# Substitutions in a minibinder against a glutamine amidotransferase domain protein

The target was a bacterial glutamine amidotransferase type-2 domain-containing protein.

Target sequence: MSRIPDKSRIRRQAQDDKPKEECAIFGIFNSSEASNFTYLGLYSMQHRGQESSGIVSSDGEHLYRYAGMGLVAHIFTETKLKELQGYAAIGHNRYSTTGASF

Starting binder sequence: QKIIAFTVKLPDDDEDEEEIEEAVKKAEKLAKEFLKPDSTLVFVVQMKADVKTEEERKKAIKKLGKIVLKILKKFKVPKVFLKQVKELVEMMLQ

Structure prediction before any mutation:
């Protein structure tokens, strides 16, 4: 057996066991469907291990914010999306850092 | 009405900062060339990161947030929206 004490080999073995996660921020400006499109963007990007999701929207004078725990469709009901008013929005998905959270 | 859409895919969070800045400049240039007053802007800023620890998660989110803010400033978005984007980034760090 050949042991090669090499940082790059050790790091590769650990990374091969657990793939890297996709971190993303979705945003839309100047759309009458801003929060709905943001919801769809977050939905398309979510995967297992997601802990929470959040959306902020703007109508130019007020800001609207909602965030919750769980999967995107569970967090953002139709009622909540209607409350996220405006023509601009951003959103993100947060993933668990423990790897054991479900 | 015109829709301008772009995605900034950053290299691995271990990648050279020069490569990240080049990706941001490409997105910025595209946005400036095609932005019109009545255009819809859609964007995604993303990267793959090793987020097994809170330190790694916070590092990745800070990078994403800075890039988003740089891009948004070029699109003349309202300052109150920039403030809310900053607050959203802070929430993601908790």
């Amino acid at each position: 057996m050949s042991r090669i004490p090499d940082k790059s080999r050790i790091r590769r073995q650990a990374q091969d066991d657990k793939p890297k996660e996709e971190c993303a921020i979705f945003g839309i400006f100047n759309s009458s469907e801003a929060s709905n499109f943001t919801y769809l963007g977050l939905y398309s990007m979510q995967h297992r291990g997601q802990e929470s999701s959040g959306i902020v929207s703007s109508d130019g004078e007020h800001l609207y914010r909602y965030a919750g725990m769980g999967l995107v469709a569970h967090i953002f009901t139709e009622t909540k999306l209607k409350e996220l008013q405006g023509y601009a929005a951003i959103g993100h998905n947060r993933y668990s850092t423990t790897g054991a959270s479900f | 009405q015109k829709i301008i859409a772009f995605t900034v895919k950053l290299p691995d969070d271990d990648e050279d900062e020069e490569e990240i800045e080049e990706a941001v400049k490409k997105a910025e240039k595209l946005a400036k060339e095609f932005l019109k007053p009545d255009s819809t802007l859609v964007f995604v800023v993303q990267m793959k990161a090793d987020v097994k620890t809170e330190e790694e998660r916070k590092k990745a989110i800070k990078k994403l947030g800075k890039i988003v803010l740089k891009i948004l400033k070029k699109f003349k978005v309202p300052k109150v929206f920039l403030k809310q984007v900053k607050e959203l980034v802070e929430m993601m760090l908790q």

All structures and binding effects described here were predicted by computation rather than measured.

## 1. Positions 51 and 77

Applied together to the starting binder, glycine in place of Val51 and alanine in place of Val77 were predicted to disfavor binding. Both valines lay in loops, Val51 against target Glu21 and Val77 against target Phe29, and neither smaller residue kept a steady contact. Lost packing was a plausible cause, although the two effects could not be separated. The starting binder remained the parent, meaning the best design so far and the basis of the next variant.

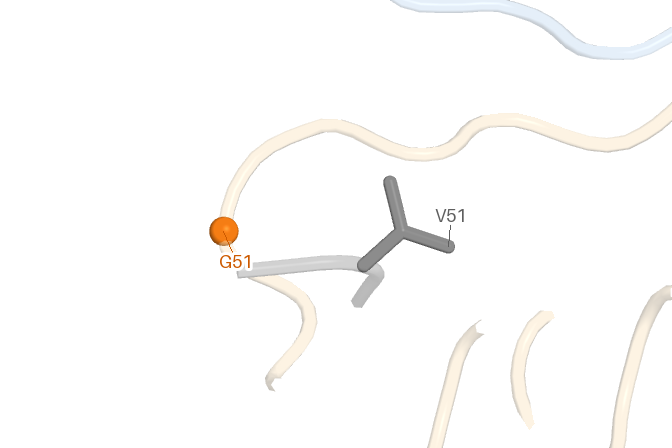
Glycine (orange) in place of Val51 (gray), with the old binder laid onto the new pose and no target residue (otherwise blue) near enough to draw. Throughout, dashed lines are the polar contacts of just the one model drawn; the text follows the consensus of the predictions, so the two can differ.

## 2. Position 45

The model suggested that tyrosine in place of Val45 greatly hindered recognition of the target. Val45, in the binder's second strand, had formed a backbone hydrogen bond with target Ile25, whereas the variant could not be placed reliably on the target. Tyrosine offers the same backbone groups, so its bulky ring may have obstructed the pairing of the strands.

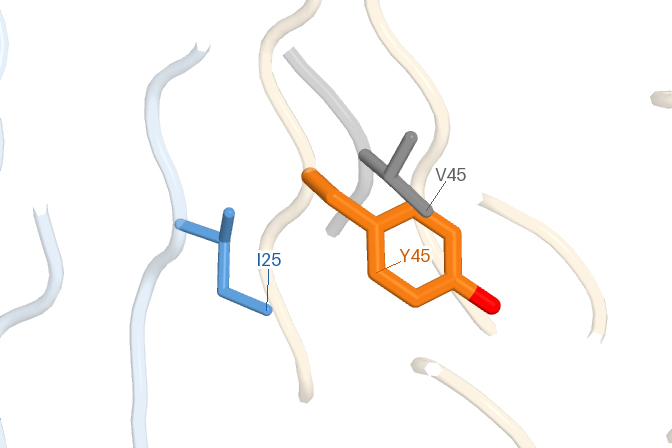
Tyrosine in place of Val45, with target Ile25.

## 3. Position 81

Leucine in place of Phe81 rendered the binder less potent in predicted binding. From the third helix, the phenyl ring had reached target Phe29, Ala88, Ala89 and Ile90, of which leucine retained only Phe29. Hydrophobic character alone was apparently insufficient to cover this patch, and the parent was kept.

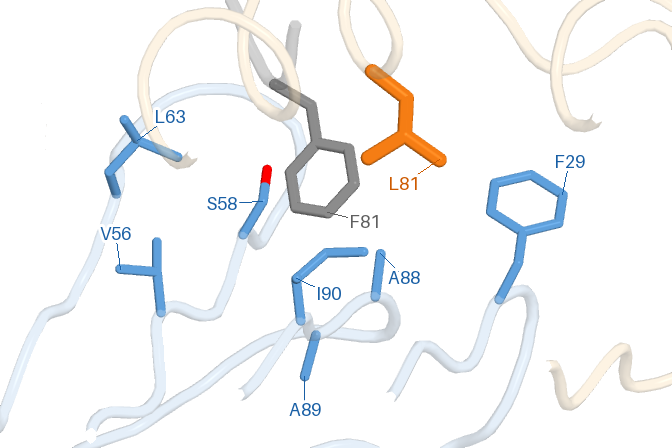
Leucine in place of Phe81, with target residues including Phe29, Ala88, Ala89 and Ile90.

## 4. Positions 41 and 53

In this model, histidine in place of Leu41 and serine in place of Thr53 appeared to leave the binder far worse at binding. Leu41, in the second strand, had paired with the backbone of target Phe29, while the loop residue Thr53 only grazed target Thr97. No dependable complex emerged. A polar ring in the pairing strand seemed the likelier cause, but neither substitution was tested alone.

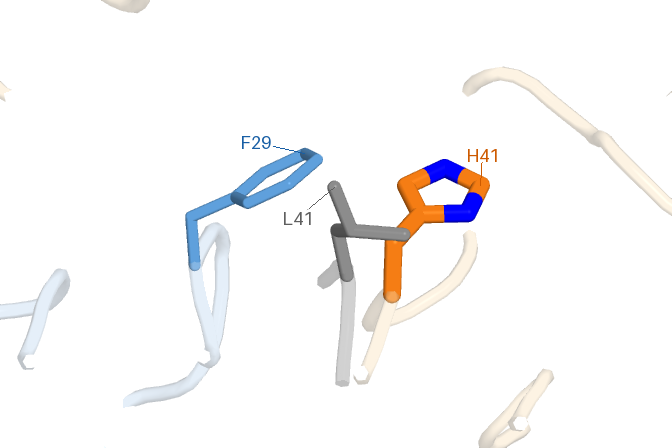
Histidine in place of Leu41, with target Phe29.

## 5. Positions 43 and 60

Applied to the parent, glutamate in place of Phe43 and isoleucine in place of Ala60 strongly disfavored predicted binding. Phe43, in the second strand, had rested against target Gly27 and bonded to its backbone, and Ala60, in the second helix, had lightly touched target Cys23. The variant's position on the target was uncertain. A buried charge, crowding by isoleucine, or both could have been responsible.

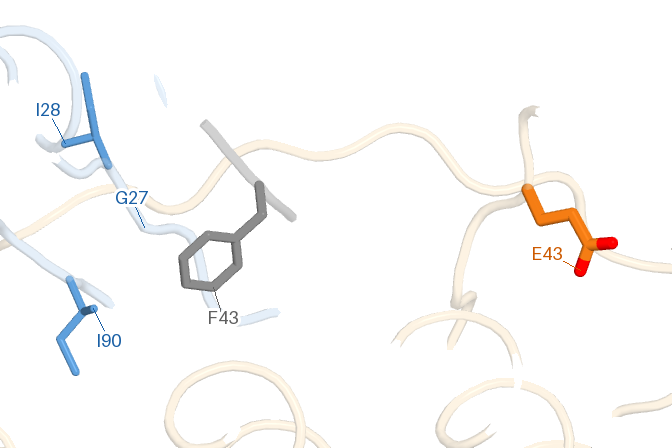
Glutamate in place of Phe43, laid onto the parent's pose, with target Gly27, Ile28 and Ile90.

## 6. Position 43

The model suggested that threonine in place of Phe43 severely hindered recognition. Where the parent had paired with target Gly27, there was again no convincing bound arrangement, this time after a single substitution. Because glycine has no side chain, the binder may have needed a sizeable nonpolar group to fill the space beside it, which the small, polar threonine could not supply.

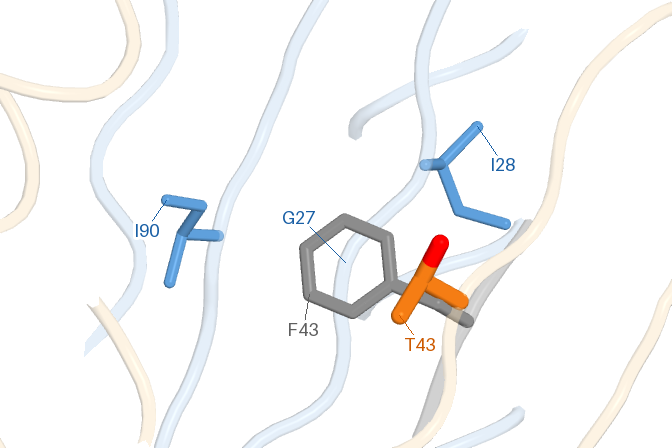
Threonine in place of Phe43, with target Gly27, Ile28 and Ile90.

## 7. Positions 24 and 43

Leucine in place of both Val24 and Phe43 rendered the binder more potent in predicted binding. Leu43 kept the backbone bond to target Gly27 but packed against target Phe29 instead, consistent with a need for nonpolar bulk rather than an aromatic ring. Position 24, in the first helix, made no steady target contact before or after, though it could have influenced the binder's fold. Neither substitution could be credited alone, and both were carried into the new parent.

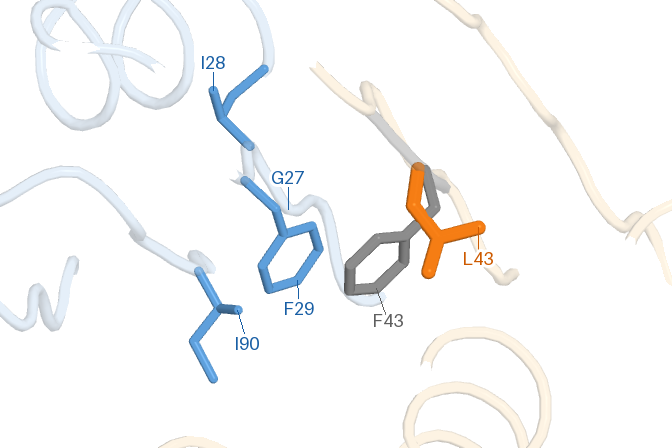
Leucine in place of Phe43, with target Gly27, Ile28, Phe29 and Ile90.

## 8. Position 64

In this model, serine in place of Leu64 appeared to leave the binder much worse at binding. Leu64 had extended from the second helix across target Cys23, Ala24 and Ile25, but serine reached only Ile25. The short hydroxyl side chain probably left a poorly filled space beside the paired strands.

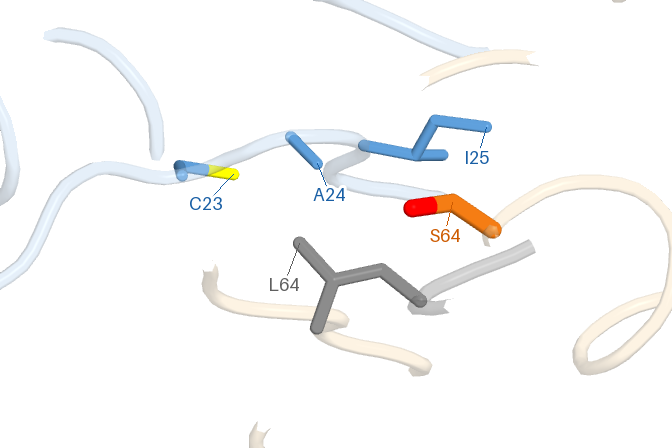
Serine in place of Leu64, with target Cys23, Ala24 and Ile25.

## 9. Position 49

Introduced into the parent, asparagine in place of Ala49 was predicted to disfavor binding. Ala49, at the end of the second strand, had bonded to the backbone of target Glu21. Asparagine made no lasting contact, and binder Val51 took over that bond. This shift suggested a less favorable local arrangement around the larger side chain, and alanine was retained.

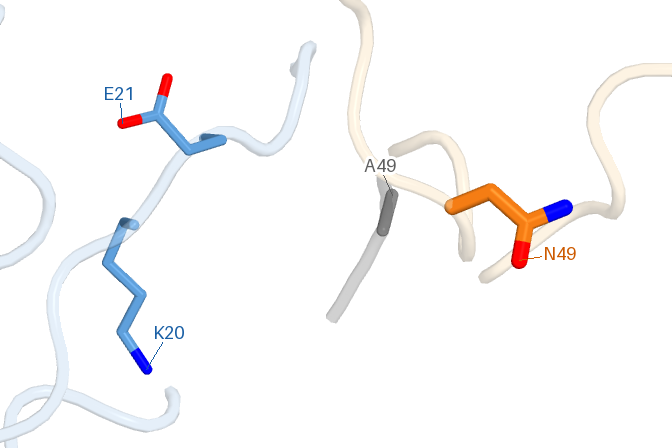
Asparagine in place of Ala49, with target Lys20 and Glu21.

## 10. Position 84

The model suggested that alanine in place of Gln84 enhanced recognition of the target. In the parent, this third-helix glutamine had hydrogen-bonded to target Ser58 and the backbone of Gly60, and had lain against Gly60 and Leu63. Alanine only brushed target Val56, Leu63 and Ile90, but new packing appeared elsewhere: binder Gln46, Ile61 and Val80 met target Glu22, Ile25 and Gly60, respectively. The small, helix-favoring residue may have let the binder settle more comfortably, outweighing the lost hydrogen bonds. This variant became the parent.

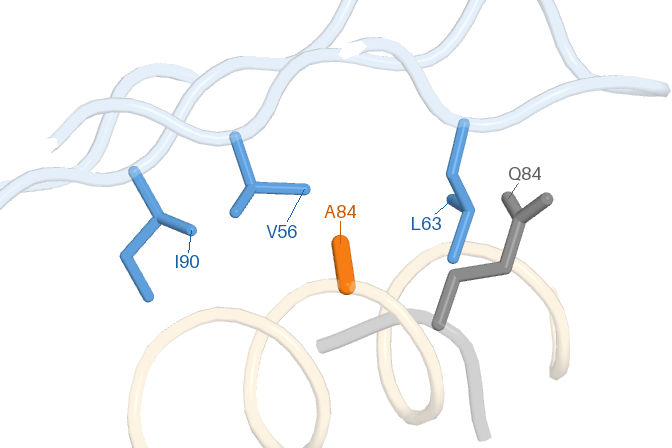
Alanine in place of Gln84, with the old binder laid onto the new pose and target Val56, Leu63 and Ile90 drawn.

## 11. Positions 43 and 57

Phenylalanine in place of Leu43 and glutamate in place of Arg57 rendered the binder neither more nor less potent in predicted binding. In the second helix, Glu57 replaced a like-charge encounter with target Arg94 by a salt bridge, while the restored Phe43 packed against target Phe26, Gly27 and Ile90. These apparently favorable contacts did not explain the lack of gain. The effects may have cancelled or both been small, and neither substitution was kept.

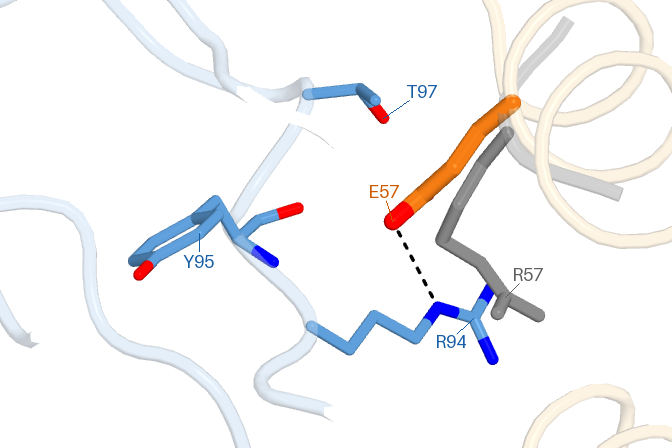
Glutamate in place of Arg57, with target Arg94, Tyr95 and Thr97.

## 12. Position 81

In this model, valine in place of Phe81 appeared to leave the binder no better or worse at binding. Valine lost contact with target Ser58 but kept Phe29 and Ala88. Keeping target Ala88 might explain why it was tolerated where leucine was not, although the two were tested in different parents. The parent was unchanged.

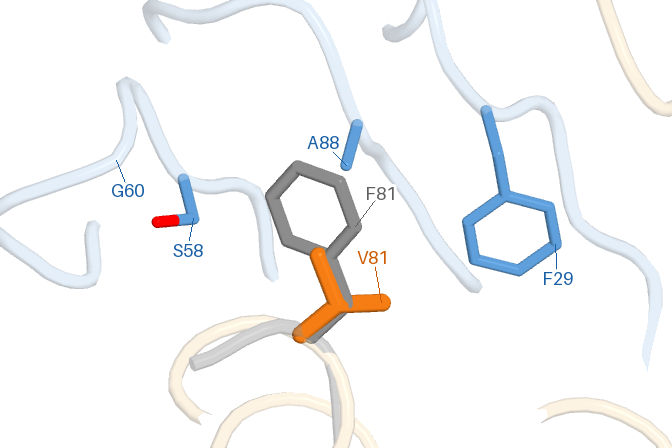
Valine in place of Phe81, with target Phe29, Ser58, Gly60 and Ala88.

## 13. Positions 46 and 81

Applied to the parent, lysine in place of Gln46 and valine in place of Phe81 were predicted to be binding-neutral. In the second strand, lysine lost glutamine's hydrogen bond to target Glu22 but still lay against Glu22 and Ala24, forming no salt bridge despite its complementary charge. Since valine alone had been neutral and made the same contacts here, the hydrogen bond seemed dispensable. Neither substitution was adopted.

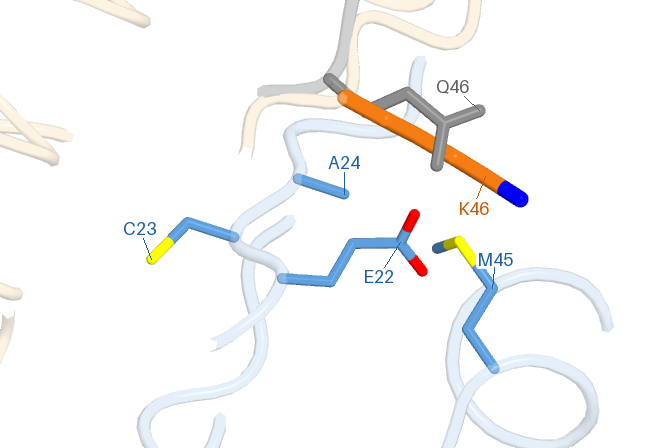
Lysine in place of Gln46, with target Glu22, Cys23, Ala24 and Met45.

## 14. Position 72

The model suggested that phenylalanine in place of Leu72 did not appreciably affect recognition. This second-helix position exchanged contact with target Phe29 for contact with target Ile90. One nonpolar interaction apparently compensated for the other, and leucine was retained.

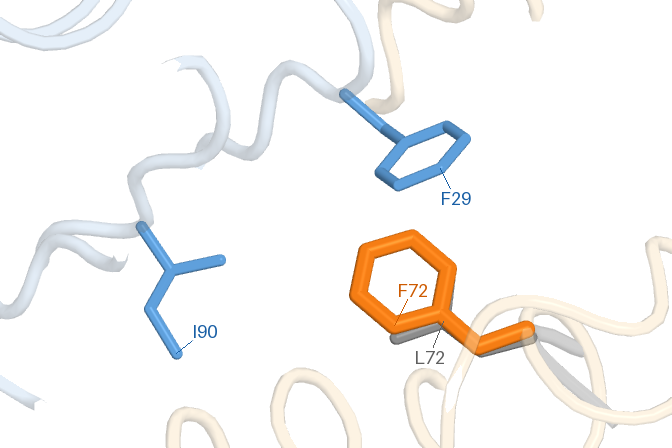
Phenylalanine in place of Leu72, with target Phe29 and Ile90.

## 15. Positions 41 and 46

Isoleucine in place of Leu41 and arginine in place of Gln46 left the binder's predicted potency about the same. Isoleucine preserved both the backbone bond and the packing with target Phe29, as suited a nonpolar, strand-favoring residue. Arginine moved from target Glu22 and Ala24 to target Met45, again suggesting latitude at binder position 46. The pair was not carried forward.

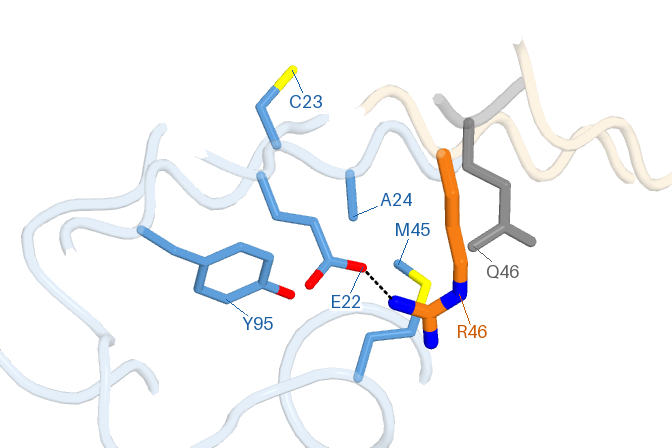
Arginine in place of Gln46, with target residues including Glu22, Ala24 and Met45.

## 16. Position 50

In this model, alanine in place of Asp50 appeared to make the binder neither better nor worse at binding. The loop aspartate had rested against target Lys20 without a salt bridge, whereas alanine only skimmed target Pro19 and Lys20. The acidic group probably contributed little, or a new contact between binder Lys52 and target Pro19 offset its loss. The parent was kept.

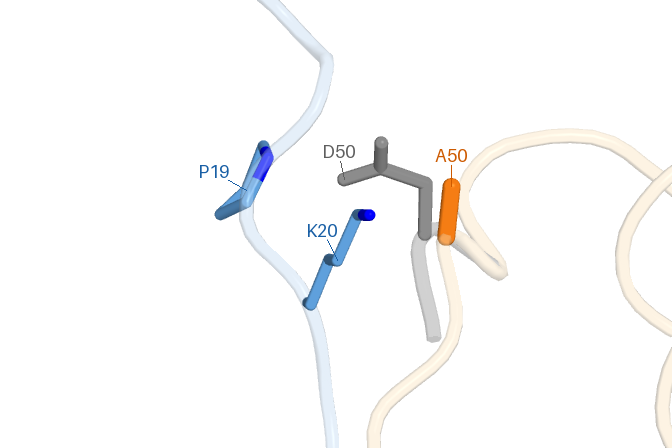
Alanine in place of Asp50, with target Pro19 and Lys20.

## 17. Position 81

Applied to the parent, proline in place of Phe81 was computed to be binding-neutral. Proline gave up target Phe29 and Ser58 but, like valine, kept Ala88. It often disrupts helices, and its location near the start of the third helix may have made it acceptable. It was not adopted.

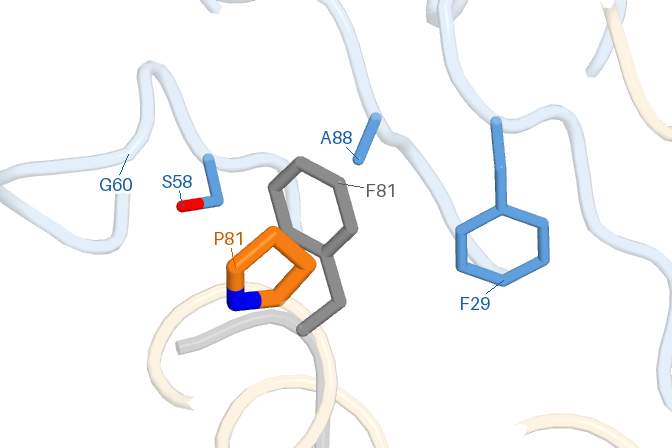
Proline in place of Phe81, with target Phe29, Ser58, Gly60 and Ala88.

## The resulting design and the target's preferences

The best design was variant 10, which carried leucine in place of Val24 and Phe43 and alanine in place of Gln84. Its predicted binding was far better than that of the starting binder, and its interface was modelled with confidence.

Final sequence: QKIIAFTVKLPDDDEDEEEIEEALKKAEKLAKEFLKPDSTLVLVVQMKADVKTEEERKKAIKKLGKIVLKILKKFKVPKVFLKAVKELVEMMLQ

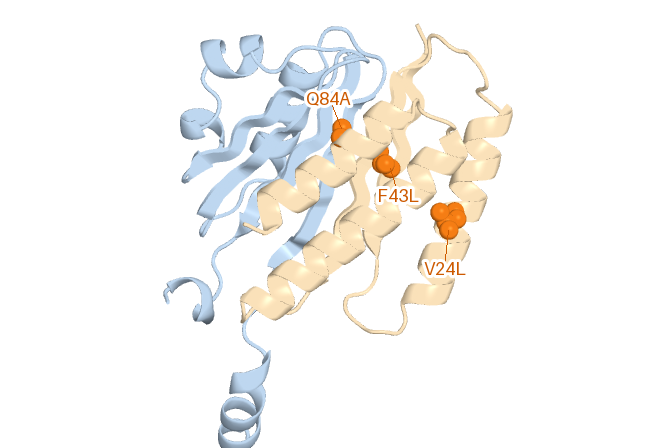
The final complex, with the target pale blue, the binder pale orange and side chains that differ from the start as orange spheres.

The predictions favored a binder strand whose positions 41, 43, 45, 47 and 49 paired with the target backbone from Phe29 to Glu21. Leucine or isoleucine suited position 41, leucine or phenylalanine 43, valine 45 and alanine 49. In the helices, they favored nonpolar leucine at 64, covering target Cys23 to Ile25, and a small alanine at 84. Binder Leu88, Met91 and Met92 added further packing but were never varied.

Binder positions 46, 50 and 72 tolerated the substitutions tried, as did 81 when contact with target Ala88 survived, and a variant with a salt bridge to target Arg94 brought no net gain. The predictions argued against leucine at 81 in the starting binder, asparagine at 49, and shrinking Val51 and Val77 together. They weighed most heavily against tyrosine at 45 and against variants that put polar residues at the nonpolar positions 41, 43 and 64.